The target was mitochondrial peroxiredoxin-5, or possibly a single domain of it, and the binder was a helical miniprotein of 65 residues.

Target sequence: MIGKPLPDVTLPAIVPGKPGSGTLTGKPRLINIFASWCIPCIAEAPQLMRLKTLGVPIEGIAIRDTTPALTAFLRQNGDPYASIGDDRQSAVQLALGSSGVPESFVVDGQGRIVLQHVGDIRASDVAGIAAAVKAAR

Starting binder sequence: MSRPMRRLAEIARRFFAANGDAIPSEEDVDALARALGLSEARIREWTRELRAYARRHGGLDELLR

This is the structural model for those sequences.
């Protein structure tokens, strides 16, 4: 997917007080496909929180999930997301060519994918992802 | 119950709700070990116990009350 544009789809909100997708359009950012039922998503939560503290805007795409489960997940694991879009039909996930959770994408200000990370983000990945967001325009 | 066991039980409850009677993959066991600071052997042992409990009691809600 490197060099490909993001799908032009706006996803509705699912967590109270947190916007759906689209609020970060035009900004370099990390797109994170996740779910409250996804065990490796729990393992990556500290790394996403570190990316947030480094100033990386993070847009979450929730897969086959519910408001109560997501609210509990964020309370228990931390909330790194500037937005969370409800991809209940997995349409955005499939358009990005992602077949599992978690998966993450760095996008530039034009919505082009400049980095793809399959699986959970490890501590050793944080610096490279942050640098990619900073370098993107 | 211990704090790591309670965390594991909360994770298992969401996992079983989404996946039914599925057994966690080796990737899931590795991720839990990293997230909880426990050995993979401990994760497998406690997951097996939680699964048996959930089967006997119709879930983990009562355990987590």
């Amino acid at each position: 997917m490197i060099g490909k544009p993001l799908p032009d789809v706006t996803l509705p909100a699912i967590v109270p007080g947190k916007p759906g997708s689209g609020t970060l359009t035009g900004k370099p950012r990390l797109i994170n496909i996740f779910a409250s039922w996804c065990i490796p998503c729990i393992a990556e939560a500290p790394q996403l929180m570190r990316l947030k503290t480094l100033g990386v805007p993070i847009e979450g795409i929730a897969i086959r999930d519910t408001t109560p489960a997501l609210t509990a997940f964020l309370r228990q694991n931390g909330d790194p997301y500037a937005s969370i879009g409800d991809d209940r039909q997995s349409a955005v996930q499939l358009a990005l060519g992602s077949s599992g959770v978690p998966e993450s994408f760095v996008v530039d200000g034009q919505g082009r994918i400049v980095l793809q990370h399959v699986g959970d983000i490890r501590a050793s990945d944080v610096a490279g992802i942050a640098a990619a967001v900073k370098a993107a325009r | 119950m211990s704090r790591p066991m309670r965390r594991l039980a909360e994770i298992a409850r969401r996992f079983f709700a989404a996946n039914g009677d599925a057994i966690p993959s080796e990737e899931d066991v590795d991720a839990l070990a990293r997230a909880l600071g426990l050995s993979e052997a401990r994760i497998r042992e406690w997951t097996r116990e939680l699964r048996a409990y959930a089967r006997r009691h119709g879930g983990l809600d009562e355990l987590l009350r």

The site on the target combined helical residues I39, P40, I42, A43, A72, Q76 and N77 with loop residues S36, W37, R64, D120 and R122. All structures and binding outcomes here were computed, and none was measured. Each step placed one or more substitutions in the template, meaning the best design up to that point. The first template was the starting binder, which could not be placed on the target with confidence.

Step 1 put A31M on the binder, and predicted binding went down relative to the template. Position 31 lay in the binder's second helix. Neither version had a reliable pose, so contacts could not explain the drop, and alanine stayed.

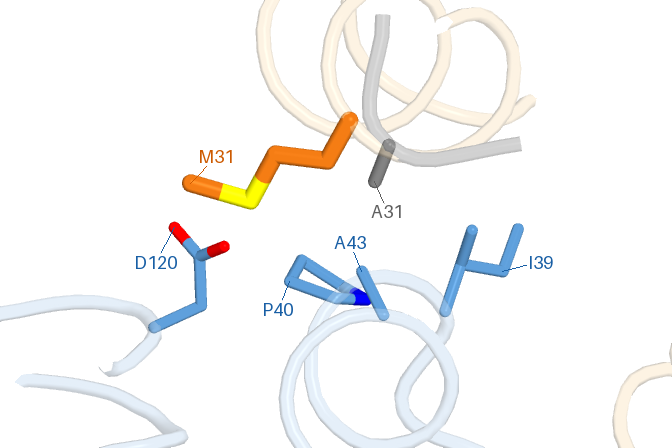
Binder substitution A31M, with the old side chain in gray, the new one in orange, and target I39, P40, A43 and D120 in blue. In every panel, a dashed line is a polar contact in that particular model; the discussion ignores those that don't recur across predictions.

In step 2, modelled binding after A17H was about on par with that of the template. The histidine, in the first helix, found no lasting partner on the target and was not kept.

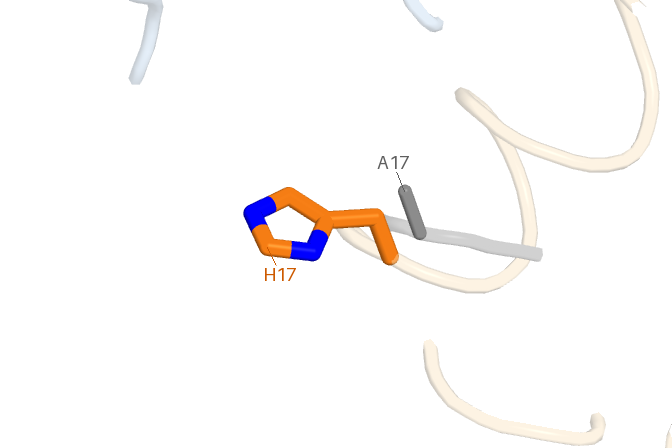
Binder substitution A17H, with no target residue near enough to draw.

When introduced in step 3, A9I/I11R/D28Q impaired predicted binding. Two substitutions fell in the first helix and one in the second. The binder's placement remained uncertain, no single change could be blamed, and all three were dropped.

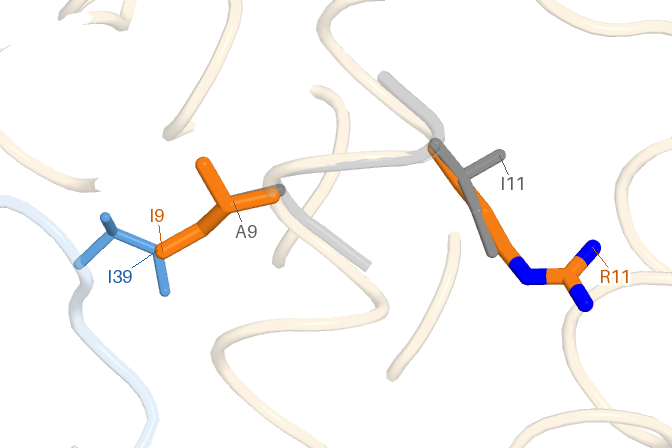
Binder substitutions I11R and A9I near target I39, with the old binder laid onto the new pose.

With A35I in step 4, computed binding improved greatly. The binder now had a defined pose, in which I35 of its second helix rested against target I42 and A43. The larger, branched side chain probably covered a hydrophobic patch that alanine was too short to reach. This variant became the template.

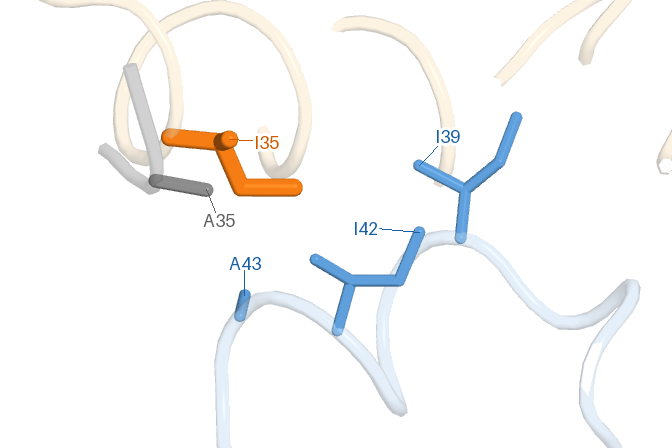
Binder substitution A35I with target I39, I42 and A43.

After N19S in step 5, the expected affinity was far lower. In the template, N19 of the first helix formed a hydrogen bond to target R64; with serine there, the binder could no longer be placed reliably. Serine may have been too short to supply the same polar contact. Asparagine was retained.

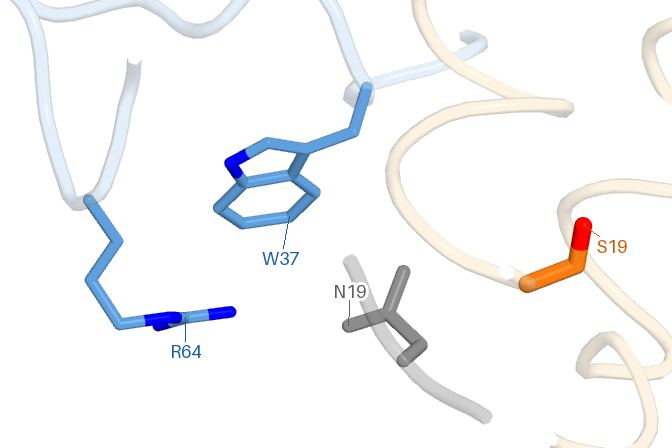
Binder substitution N19S with target W37 and R64, the variant laid onto the template's pose.

Step 6 put F16W on the binder, and predicted binding went up. Neither ring at this first-helix position held a steady contact with the target, so the interface offered no direct explanation. Tryptophan may have improved packing within the binder itself. It was carried forward alongside I35.

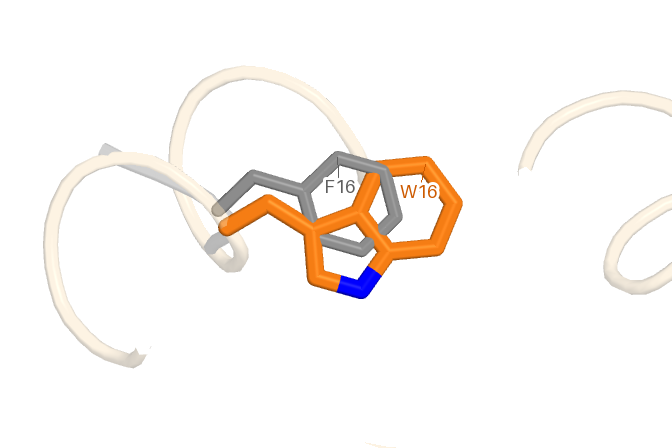
Binder substitution F16W, with no target residue within drawing range.

In step 7, modelled binding after L32T was worse than that of the template. L32 in the second helix had packed against target I39, which threonine only grazed. The shorter, more polar side chain presumably gave up hydrophobic contact, and a new hydrogen bond from the backbone of binder A18 to target R64 did not make up for it. Leucine stayed.

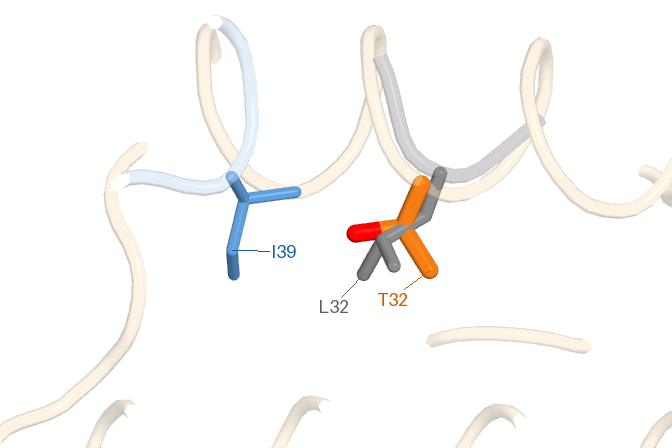
Binder substitution L32T with target I39.

When introduced in step 8, F15Y/A31F/R34L severely impaired predicted binding. Binder Y15 still lay against target I39, but position 31 exchanged target I39 and P40 for P40, A43 and D120. Binder R34 had formed a salt bridge with target D120 and leaned on target R122 despite their like charges; leucine did neither. The bridge from binder D30 to R122 also disappeared, while binder E10 and R14 gained contacts with target Q76 and A69, respectively. Crowding and lost charge pairs were both plausible causes, and the set was rejected.

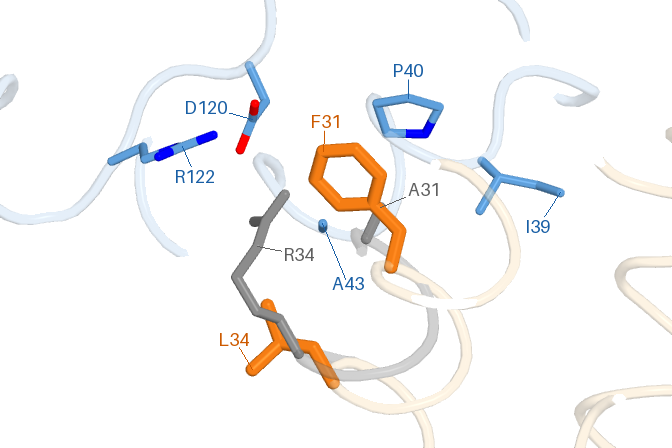
Binder substitutions A31F and R34L with target I39, P40, A43, D120 and R122.

With N19F in step 9, computed binding suffered badly. In this template, N19 only brushed target W37 and R64, whereas phenylalanine packed against W37, so the contacts alone did not explain the loss. Taken with the serine result, it suggested that both the size and the polarity of asparagine suited this position. The template was unchanged.

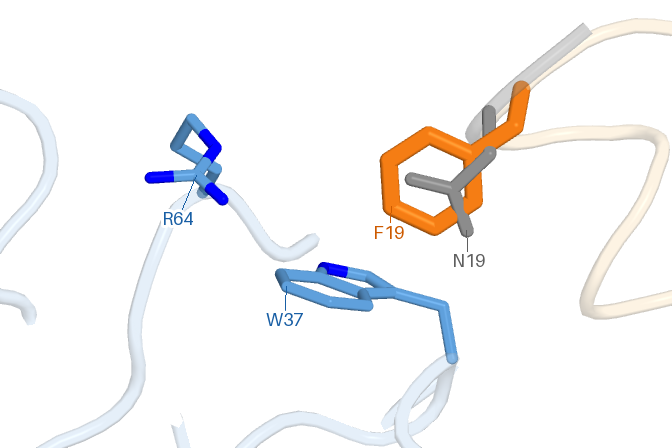
Binder substitution N19F with target W37 and R64.

After A31Q in step 10, the expected affinity was much lower. The alanine methyl group had sat against target I39 and P40. Glutamine kept P40 and hydrogen-bonded to target D120, but the salt bridges of binder D30 and R34 were lost, as was the contact of binder I11 with I39. A long side chain in this close space probably shifted the binder, costing more than the new bond returned. Alanine was kept.

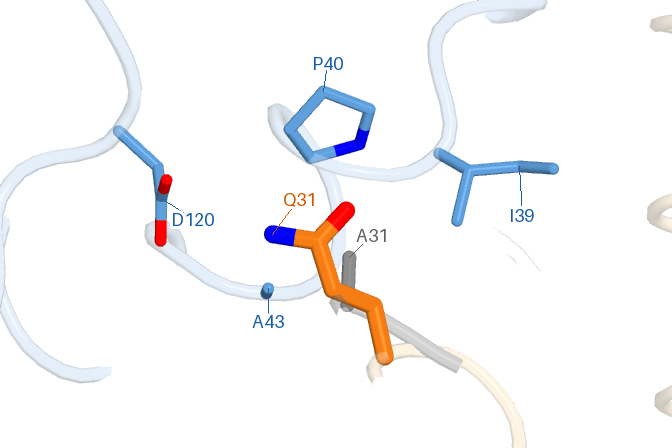
Binder substitution A31Q with target I39, P40, A43 and D120.

Step 11 put D28L on the binder, and predicted binding fell sharply. D28 in the second helix had touched target I39. Leucine reached both I39 and P40, but binder A31, about a turn away, lost its hold on those same residues. The leucine may have displaced a better-fitting neighbour, and it was not adopted.

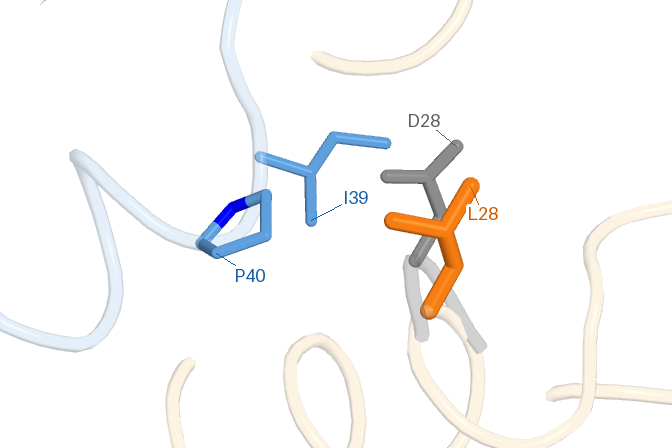
Binder substitution D28L with target I39 and P40.

In step 12, modelled binding after P4E/A12L/E27R was better than that of the template. In the first helix, position 4 had no stable target contact before or after, and L12 gained a glancing one with target I39. In the second, E27 had packed against target P40 while lying near the like charge of target D120; arginine only skimmed P40 but removed that pairing. Relief of repulsion was a reasonable explanation, although no substitution was tested alone. All three entered the template.

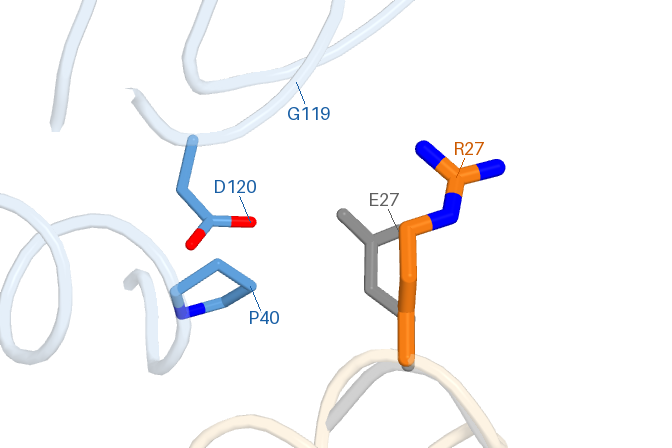
Binder substitution E27R with target P40, G119 and D120.

When introduced in step 13, A18M/D30R/R34M weakened predicted binding. Binder M18 lay against target W37, as alanine had. R30 lost the salt bridge that aspartate had made with target R122, and M34 lost the bridge to target D120, retaining only a faint touch on R122. The loss of complementary charges probably mattered, though the individual effects could not be separated. None was kept.

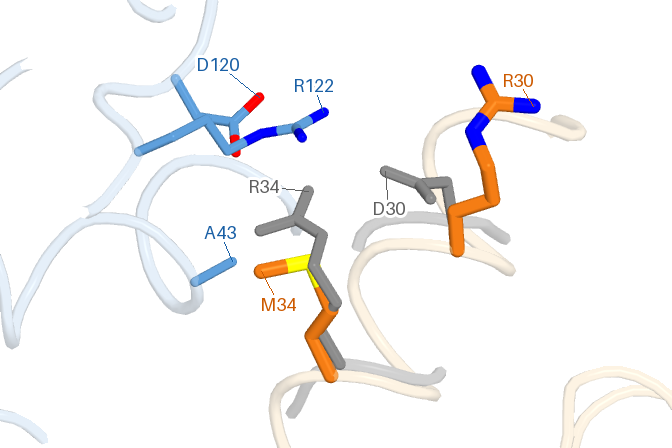
Binder substitutions R34M and D30R with target A43, D120 and R122.

With D28E in step 14, computed binding was essentially unaffected. Like leucine earlier, glutamate reached target I39 and P40, yet it left the contacts of binder A31 intact. The comparison suggested that acidic character or side-chain shape counted for more here than touching P40. The template kept aspartate.

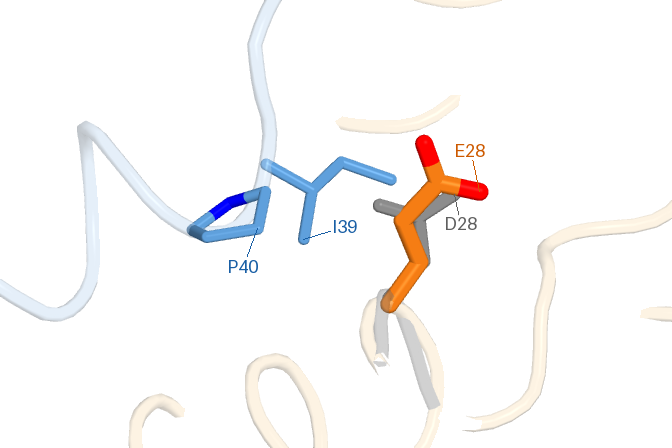
Binder substitution D28E with target I39 and P40.

After A31T in step 15, the expected affinity was lower. Threonine held on to target I39 but not P40, and target R122 lost both its salt bridge with binder D30 and its packing with binder R34. Even a modest increase in bulk seemed to disturb the seating of the second helix, in line with the other replacements for A31. Alanine again stayed.

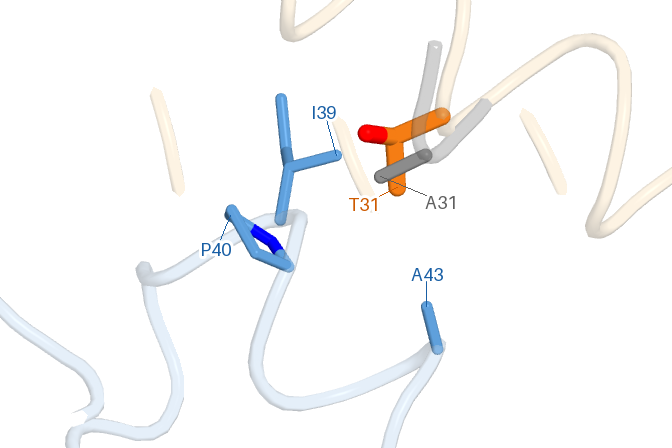
Binder substitution A31T with target I39, P40 and A43.

Step 16 put I35Y on the binder, and predicted binding dropped steeply. Tyrosine met the same target residues as isoleucine, I42 and A43, so no lost partner accounted for the result. The patch apparently suited a medium-sized aliphatic group, with alanine too small and tyrosine too bulky or polar. Isoleucine was retained.

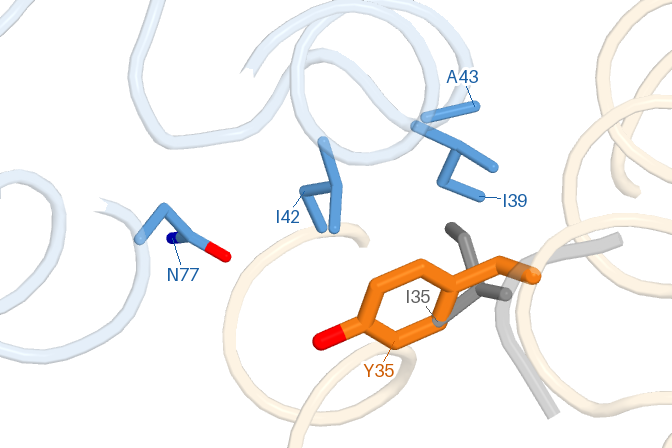
Binder substitution I35Y with target I39, I42, A43 and N77.

In step 17, modelled binding after R14Q/D28F/R34D was far worse than that of the template, and no dependable pose remained. Binder R14, in the first helix, had lain along target S36 and W37 and hydrogen-bonded to target Q76. D28F put a large ring where aspartate had met target I39, and R34D reversed the charge paired with target D120. Any of these could have contributed, and all were discarded.

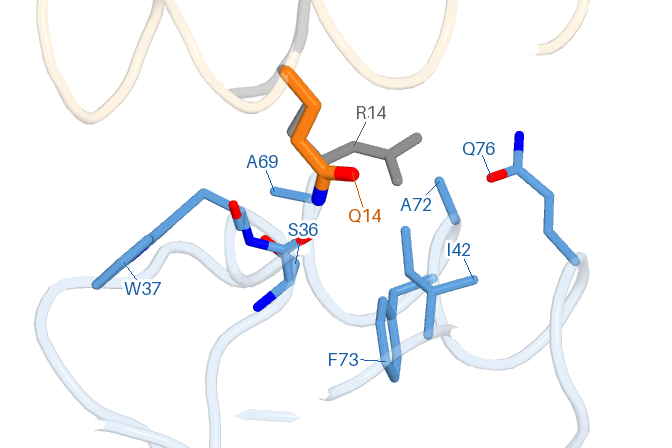
Binder substitution R14Q with target S36, W37, I42, A69, A72, F73 and Q76, the variant laid onto the template's pose.

When introduced in step 18, R27K had no appreciable effect on predicted binding. Lysine, like arginine, carried a positive charge and made only marginal contact with target P40, so the two appeared interchangeable. The template kept arginine.

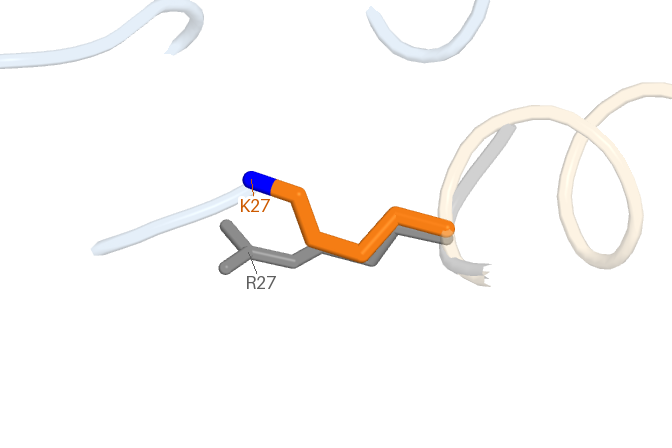
Binder substitution R27K, with no target residue close enough to be shown.

The best design overall came from step 12 and carried P4E/A12L/F16W/E27R/A35I. Its predicted binding was far better than that of the starting binder, and its interface was modelled with confidence.

Final binder sequence: MSREMRRLAEILRRFWAANGDAIPSERDVDALARILGLSEARIREWTRELRAYARRHGGLDELLR

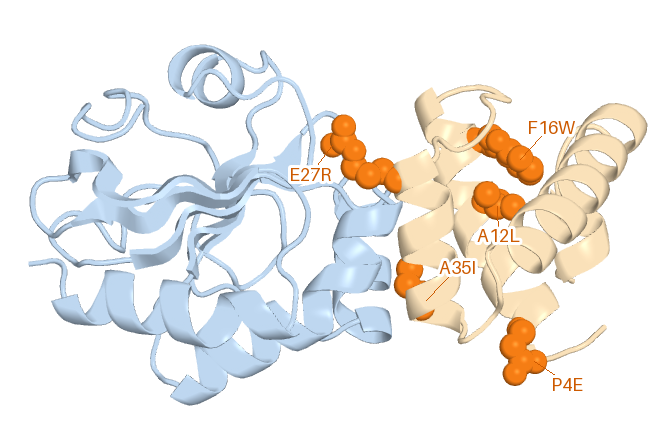
The whole final complex, with the target in pale blue, the binder in pale orange, and side chains that differ from the start as orange spheres.

Taken together, the predictions favored a binder that fitted closely around the target's hydrophobic I39, P40, I42 and A43. Binder I11, F15, D28, A31 and L32 surrounded I39, while binder I35 covered I42 and A43. The preferred side chains were isoleucine at 35, a small alanine at 31, leucine over threonine at 32, and either acidic residue at 28.

Around that core, the predictions favored matching polar groups: binder D30 opposite target R122, binder R34 opposite target D120, and binder R14 reaching target Q76 and, with binder A18, covering target W37. A basic residue also appeared to suit position 27. These positions were judged mainly from combined substitutions, so the evidence was firmer for asparagine at 19 and for tryptophan at 16, although the latter made no steady target contact. The changes to avoid were added bulk at 31, tyrosine or alanine at 35, a hydrophobic residue at 28, serine or phenylalanine at 19, and probably anything that broke the salt bridges of the second helix.